# A nanobody against D,D-heptose 1,7-bisphosphate phosphatase

The target is D,D-heptose 1,7-bisphosphate phosphatase from Desulfobacterales.

Target sequence: MDSDTEKLIKENENSPVIFLDRDGVINQDSPEYIKNRSEFHFIPGSIEAIRLLTQNSFTCIVISNQSMVNRKISTLKDLMEIHSYMLSELNSQGGHIHDIFYCPHKPDENCMCRKPKPAMIEAAASKYSIDISQSIMIGDSLKDIQCAHNAGCHAILVRTGNGKKTESLLSENGLKTSFVADCLLDAAKWVVKN

Starting nanobody, numbered sequentially: EVQLVESGGGLVQPGGSLRLSCAASGRTIGYLANGWFRQAPGKGRELVASISSFFGKTYYPDSVEGRFTISRDNAKRMVYLQMNSLRAEDTAVYYCAALFKDPSGEYELYWGQGTQVTVSS

Folding the sequences together gives this model.
């Protein structure tokens, strides 16, 4: 292999990164929070979506707000059990989440990490040397789309969770997305085609 | 089983322009990038442009930057190389390449047949 074919490979050797919201994207959301493993239910197609992205060399990283922890509605132990269950089920089906970043803070704690602040995406990018401008955030809420814009990455909105309401609010908030998908599987199919 | 077919080569005067095209068919899964390479007689292949599959990030070596532009039409599965301000030293066979990654993580490169570009006064 000559040095210039190696250059093409080197310029493209890092997998593209997909940042994923959890609630309303991967799993069914709840106004009462997802408090423990037994309340965590995958949205139909989400496991297939993450498998498809994994098989197509995309790195998936979860970015989620989990204020239930600091609201004392659930514990950090419960959150870690939810994460462990989610990861185990995905892995058994050939999907992979590379890392999970979450914010445990309530909105009024004035933290540095809660979406729409871009800090969790920026932390992931620092940790894994990610080119944010070549990355996508997939979410269902206005704060997910704003987080993507604040971080300088592309956004996809899914209509699951709060996504239908969010879709109606994009224009008035001056926000745009690369695509609006019916669900995570629809988003994943779009991503692998483009 | 990716097939690439180049077109658009030919004879052009110094300072002139040519647009090369590359039509892709076959496999789409694992696609990472396209590149244009050139090979002059007695020389190795040189990368002159690349474009990533995801959001179209481009690369050009100094020898062609500002004169060559790679672009892509995903709907038609076409990749283009616009070559402006051509010089005698740009004379070469130009090859389209496509970079893929299989599920095991191995890189695969597919090549077109090449198209001759001759810059001659």
């Amino acid at each position: 292999m000559d040095s210039d074919t190696e250059k093409l490979i080197k310029e493209n050797e890092n997998s593209p990164v997909i940042f994923l919201d959890r609630d309303g994207v991967i799993n069914q959301d709840s106004p009462e929070y997802i408090k423990n493993r037994s309340e965590f239910h995958f949205i139909p197609g989400s496991i297939e979506a993450i498998r498809l992205l994994t098989q197509n060399s995309f790195t998936c990283i979860v970015i989620s707000n989990q204020s239930m922890v600091n609201r004392k509605i659930s514990t950090l132990k419960d959150l870690m059990e939810i994460h462990s269950y989610m990861l185990s089920e995905l892995n058994s089906q050939g999907g992979h989440i590379h890392d999970i970043f979450y914010c445990p803070h309530k909105p009024d704690e004035n933290c540095m990490c809660r979406k729409p602040k871009p800090a969790m995406i920026e932390a992931a990018a620092s940790k894994y040397s990610i080119d944010i401008s070549q990355s996508i955030m997939i979410g269902d809420s206005l704060k997910d789309i704003q987080c993507a814009h604040n971080a300088g990455c592309h956004a996809i909105l899914v209509r699951t969770g709060n996504g239908k309401k969010t879709e109606s609010l994009l224009s008035e908030n001056g926000l745009k997305t690369s695509f609006v998908a019916d669900c995570l599987l629809d988003a994943a199919k779009w991503v692998v085609k483009n | 089983e990716v097939q690439l077919v180049e077109s658009g080569g030919g004879l052009v005067q110094p300072g002139g322009s040519l647009r090369l095209s590359c039509a892709a068919s076959g496999r789409t899964i694992g696609y990472l990038a396209n590149g244009w390479f050139r090979q002059a007689p007695g020389k190795g292949r040189e990368l002159v442009a690349s474009i990533s599959s995801f959001f179209g990030k481009t690369y050009y070596p100094d020898s062609v930057e500002g004169r060559f532009t790679i672009s892509r039409d995903n709907a038609k599965r076409m990749v283009y190389l616009q070559m402006n301000s051509l010089r005698a030293e740009d004379t070469a066979v130009y090859y389209c390449a496509a970079l893929f990654k299989d599920p095991s993580g191995e890189y695969e490169l597919y090549w077109g047949q090449g198209t001759q570009v001759t810059v001659s006064s």

All structures and binding effects described here are computed predictions, not experimental measurements.

## CDR2 and CDR3 at the target's N-terminal helix

Round 1 tries S52->K in the binder's CDR2, where the serine grazes target N12 and Q134. Swapped into the starting design, the replacement does not alter predicted binding, so the start remains the incumbent, the best design so far. The lysine hydrogen-bonds to the backbone of target E11, but binder L47 loses contact with target K7 and L8, and packing around target N12 is reshuffled. Gains and losses may cancel.

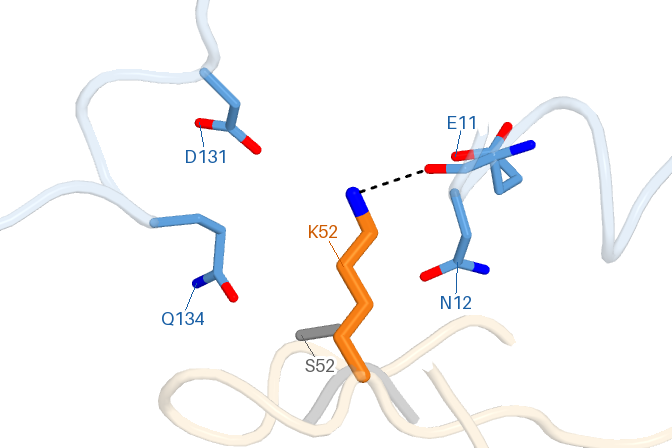
S52->K near target E11, N12, D131 and Q134, with the old side chain gray, the new one orange and target residues blue. Dashes in these pictures mark polar contacts in a single prediction; the text follows the consensus of the predictions, so the two can differ.

Round 2 tries Y59->K/D102->R/Y107->I. In CDR2, Y59 rests against target K7. In CDR3, D102 has no steady partner, while Y107 contacts target I9 and E13 and hydrogen-bonds to the latter's backbone. Once these replacements are introduced, the predicted interaction strengthens, and this design becomes the incumbent.

Binder K59 forms a salt bridge with target E11, and R102 has no steady contact. I107 keeps the tyrosine's packing partners, while binder K101 now supplies a hydrogen bond to the target's E13 backbone. More positive charge plausibly suits this acidic stretch, but no single replacement can take the credit.

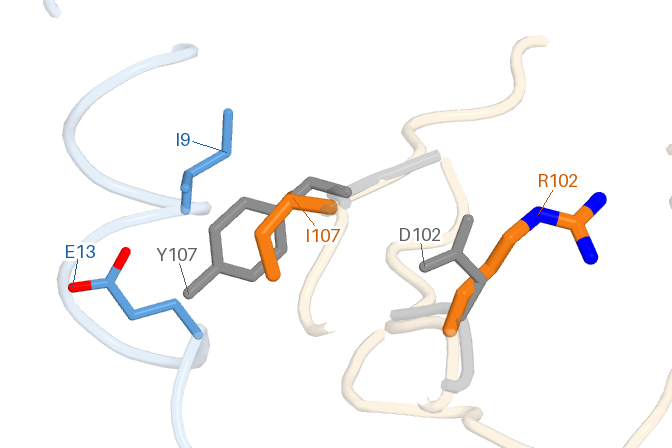
Y107->I and D102->R, with target I9 and E13.

## CDR1 and the aromatic pair in CDR2

Round 3 tries L32->Y/F55->Y/L99->K, spanning all three CDRs. L32 touches target E13, F55 lies against target strand residues I136 and H154, and L99 contacts target I9 and N12. This variant seems, in the model, to bind far less strongly than the incumbent and is dropped. No reliable complex emerges to inspect. Burying a charge at 99 or a hydroxyl at 55 could be costly, though neither is tested alone.

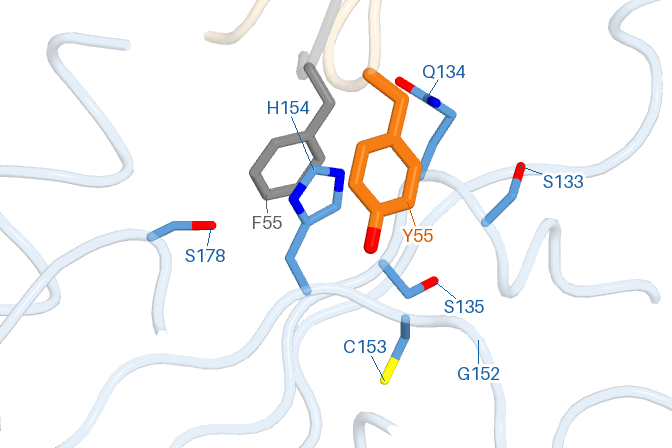
F55->Y, with target residues including Q134, H154 and S178.

Round 4 tries F54->L in CDR2, where the ring sits among target P16, I136, W190, V191 and N194. With leucine included, the binder is expected to track the incumbent closely, and F54 stays. Leucine keeps all those partners except W190, suggesting that this largely hydrophobic patch does not require an aromatic ring.

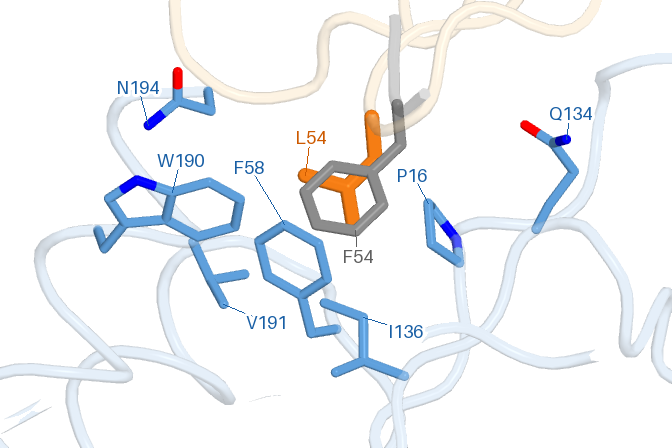
F54->L amid target P16, I136, W190, V191 and N194.

Round 5 tries Y31->Q, at a CDR1 position with no lasting target contact. The predicted effect, judged against the incumbent, is neutral, and the replacement is not kept. Glutamine finds no partner either, which probably explains the indifference.

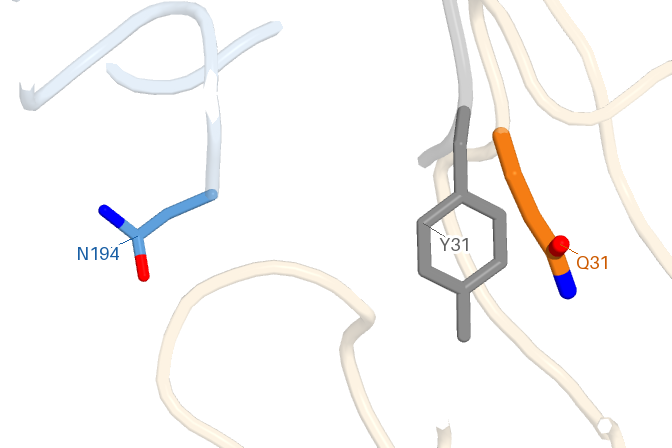
Y31->Q, with target N194.

Round 6 tries I29->E in CDR1, where the isoleucine brushes target N56. The model suggests that this leaves affinity about where it was, so the incumbent stands. Glutamate settles against N56 but gains no hydrogen bond or salt bridge, and the closer contact apparently adds little.

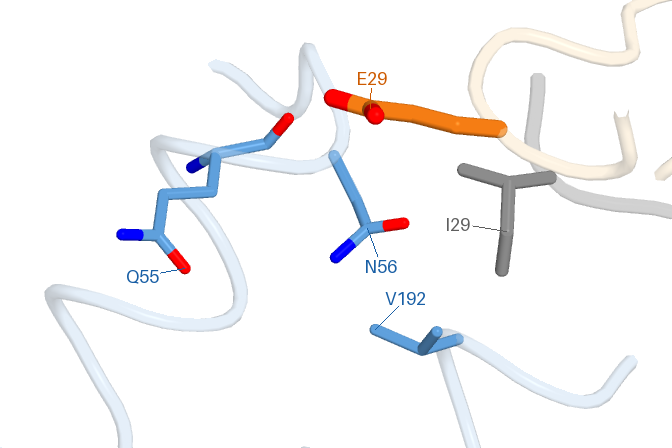
I29->E near target Q55, N56 and V192.

Round 7 tries Y31->F/A33->K/S53->R. Y31 has no steady partner, A33 in CDR1 sits against target N12, and S53 in CDR2 skims the target's C-terminal N194. Placed in the incumbent, the trio severely impairs predicted binding and is discarded. The model cannot place this binder with confidence. A long lysine may not fit where alanine meets the helix, but the other replacements could also be responsible.

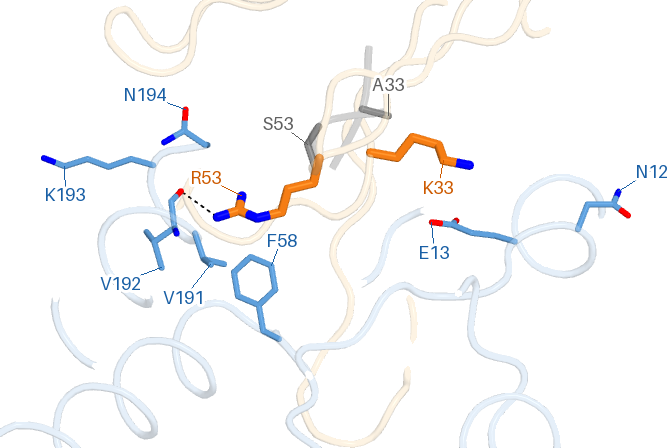
S53->R and A33->K, with target residues including N12, E13 and N194.

## CDR1 and CDR2 between the target's two ends

Round 8 returns to S52->K, now on the round 2 design, where the serine hydrogen-bonds to target Q134. Once lysine is introduced, the modelled interaction strengthens, giving a new incumbent. K52 again bonds to the backbone of target E11, and this time also to N12, without the losses elsewhere seen in round 1. The round 2 replacements may seat the binder so that lysine reaches the helix without disturbing its neighbors.

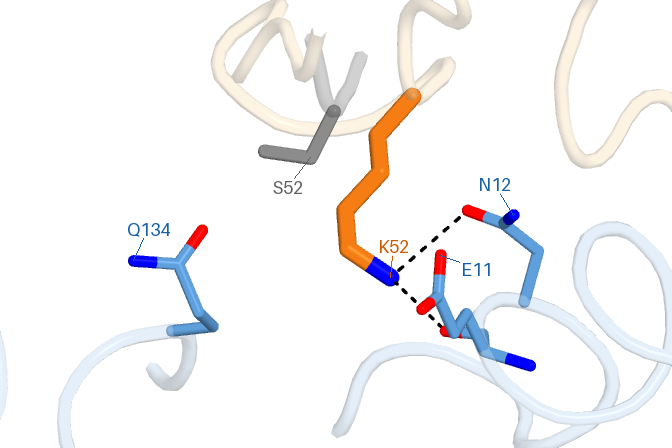
S52->K, with target E11, N12 and Q134.

Round 9 tries Y31->R/A33->D/K59->R. Y31 is still unpartnered, A33 contacts target N12, and K59 only just reaches target E11 in this incumbent. The variant appears to bind far more weakly in the prediction and is set aside. There is no dependable pose to explain why. As in round 7, a charged residue displaces A33, which casts suspicion on that position without isolating it.

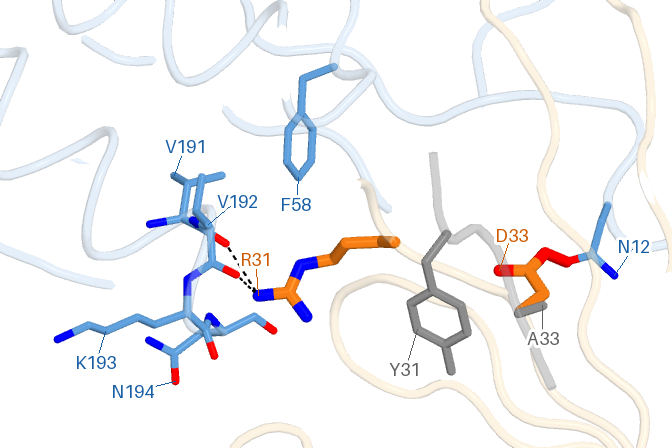
Y31->R and A33->D, with target residues including N12, F58 and N194.

Round 10 tries F54->V. The ring now contacts target P16, I18, F58, Q134, I136 and V191. With valine as the only change, the binder is predicted to underperform the incumbent, which is retained. V54 holds only P16 and F58, although binder F55 picks up target W190. Valine is probably too short to fill the space that phenylalanine occupies in this arrangement.

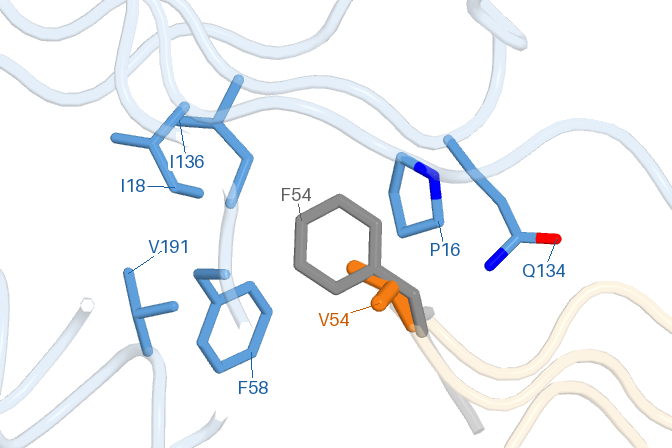
F54->V, with target P16, I18, F58, Q134, I136 and V191.

Round 11 tries Y31->D/S50->G/F55->Y. Y31 lacks a stable contact, S50 in CDR2 lightly meets target L8, and F55 leans on target I136 and H154. The computed effect on binding is a large reduction, and the incumbent is unchanged. Without a credible complex, the cause is uncertain. F55->Y is shared with round 3, so its hydroxyl is a suspect, though glycine could also loosen CDR2.

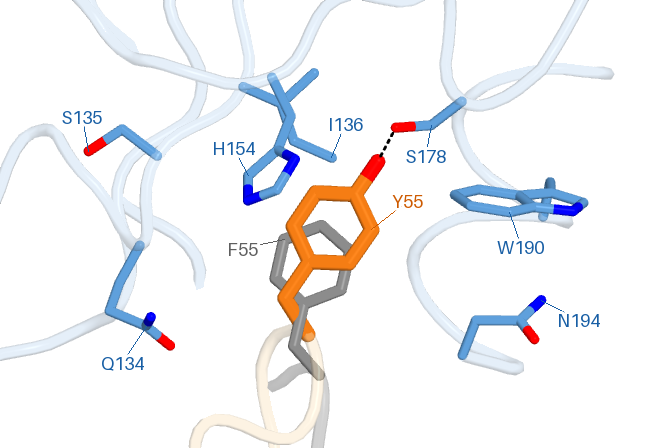
F55->Y, with target residues including I136, H154, S178 and W190.

Round 12 tries G30->K/Y31->K/S53->P. G30 hovers near target Q55, N56 and S57, Y31 has no steady contact, and S53 grazes target N194. The model suggests that affinity stays about the same, so nothing is carried forward.

Binder K30 and K31 hydrogen-bond to the backbones of target N194 and S57, respectively, and P53 meets target P16. Binder K52 gains a salt bridge with target D131 but gives up its bond to N12, which binder L99 also leaves. The new contacts seem to be traded for part of the hold on the helix.

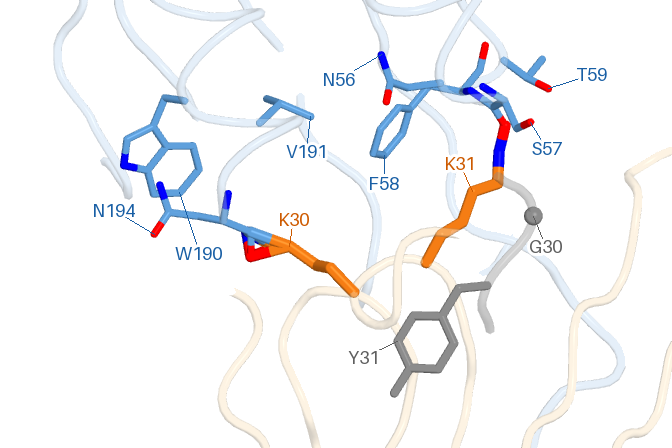
G30->K and Y31->K, with the old binder laid onto the new pose and target residues including N56, S57 and N194.

Round 13 tries I29->P/F54->V. I29 makes glancing contact with target Q55 and N56, and F54 occupies the patch around target P16, F58, I136 and V191. Swapped into the incumbent, the pair greatly boosts predicted binding and is adopted.

P29 touches the target as lightly as isoleucine did, but binder G30 now makes a backbone hydrogen bond to target N56. V54 contacts target F58 and pairs backbone to backbone with N194. Binder framework residue R72 also bonds to the N194 backbone, and binder F55 gains target W190.

Valine alone was unfavorable on this same incumbent in round 10, so proline makes the difference when V54 is present. It may shape CDR1 so that the smaller valine lets the binder close on the target's C-terminus. Proline is never tested alone.

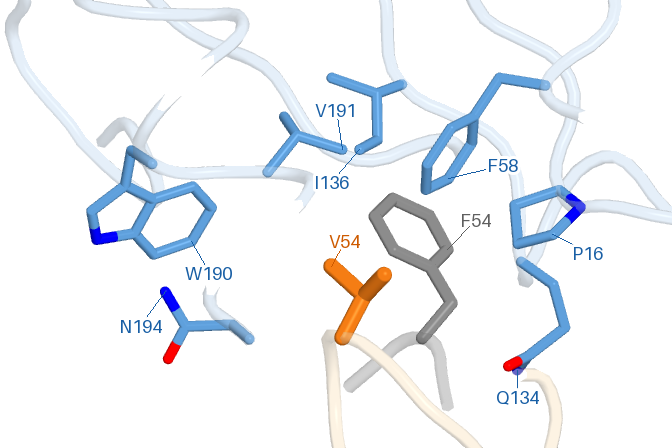
F54->V, with target residues including P16, F58, W190 and N194.

## Along CDR3

Round 14 tries F100->Y, where the phenylalanine makes no sustained contact with the target. Once the hydroxyl is added, the predicted interaction persists essentially unaltered, and F100 is retained. Tyrosine engages nothing either, so this side chain probably lies outside the interface.

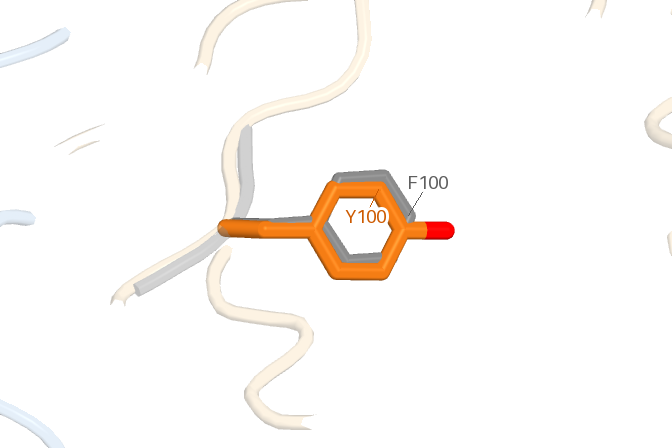
F100->Y, with no target residue close enough to be drawn.

Round 15 tries L99->F, where the leucine nestles against target I9 and N12. This variant is modelled as binding far less strongly than the incumbent and is rejected. The ring contacts target L8 and I9, but binder L99's contact with N12 is gone, as are those of binder A33 and K52. Binder L47 also loses target L8. The bulkier residue likely wedges the helix away from its other partners.

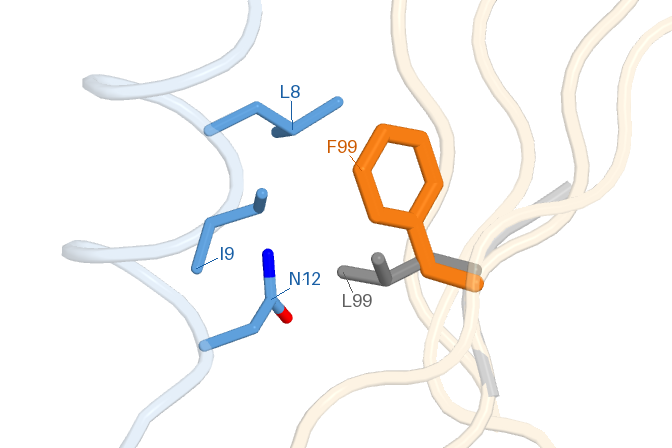
L99->F against target L8, I9 and N12.

Round 16 tries K101->L. The lysine hydrogen-bonds to the backbone of target E13, lies along target S57 and bonds to it through its own backbone. As long as leucine is included, the binder is expected to fall far short of the incumbent, so K101 stays.

Leucine keeps the S57 backbone bond and touches target S15, but its side chain cannot donate a hydrogen bond to E13. The bonds from binder G30, V54 and R72 to target N56 and N194 also disappear, suggesting that lysine helps set the binder's whole orientation.

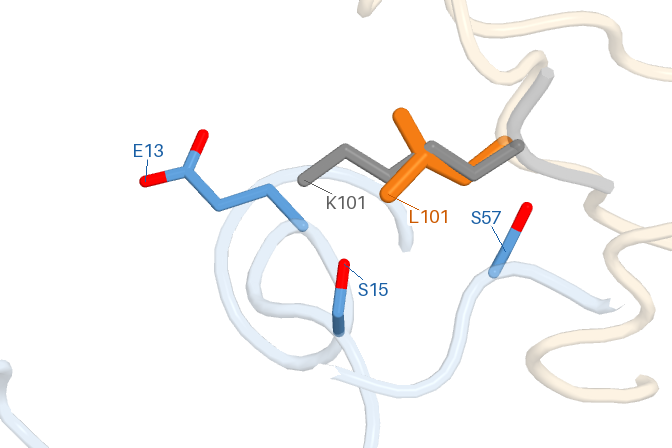
K101->L, with target E13, S15 and S57.

## The interface as a whole

The best design is that of round 13, carrying I29->P/S52->K/F54->V/Y59->K/D102->R/Y107->I. It is predicted to bind far better than the start, with a confidently modelled interface.

Final sequence: EVQLVESGGGLVQPGGSLRLSCAASGRTPGYLANGWFRQAPGKGRELVASIKSVFGKTKYPDSVEGRFTISRDNAKRMVYLQMNSLRAEDTAVYYCAALFKRPSGEIELYWGQGTQVTVSS

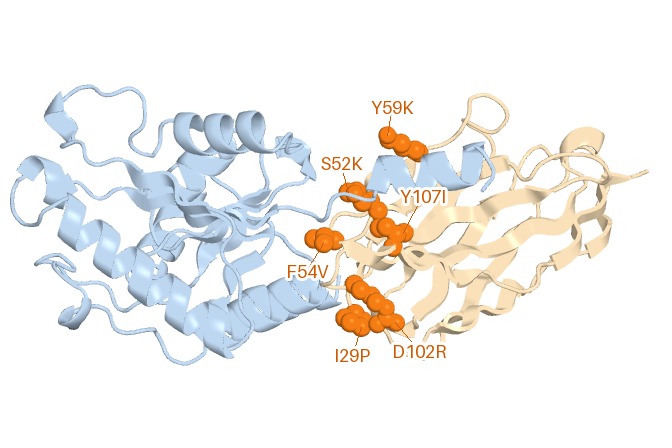
The final complex, with the target pale blue, the binder pale orange and side chains that differ from the start as orange spheres.

The predictions favor a snug, largely hydrophobic cradle for the target's N-terminal helix. Binder F37 and L47 cover target D4 and L8, binder L99 and I107 meet target I9, and the small A33 sits against target N12. Lysines suit the helix's polar end, with binder K59, K52 and K101 engaging target E11, N12 and the E13 backbone, respectively.

Across the interface, the predictions favor binder F55 against target I136, H154 and W190, and the pairing of P29 with V54, which accompanies backbone bonds to target N56 and N194. Without that proline, a larger hydrophobic residue at 54 fares better than valine. Binder positions 31 and 100 offer little in the single replacements tried.

The predictions argue against an aromatic ring at binder position 99, leucine in place of K101, and V54 without P29. Charges at 33 or 99 and tyrosine at 55 also warrant caution, although they appear only in combinations.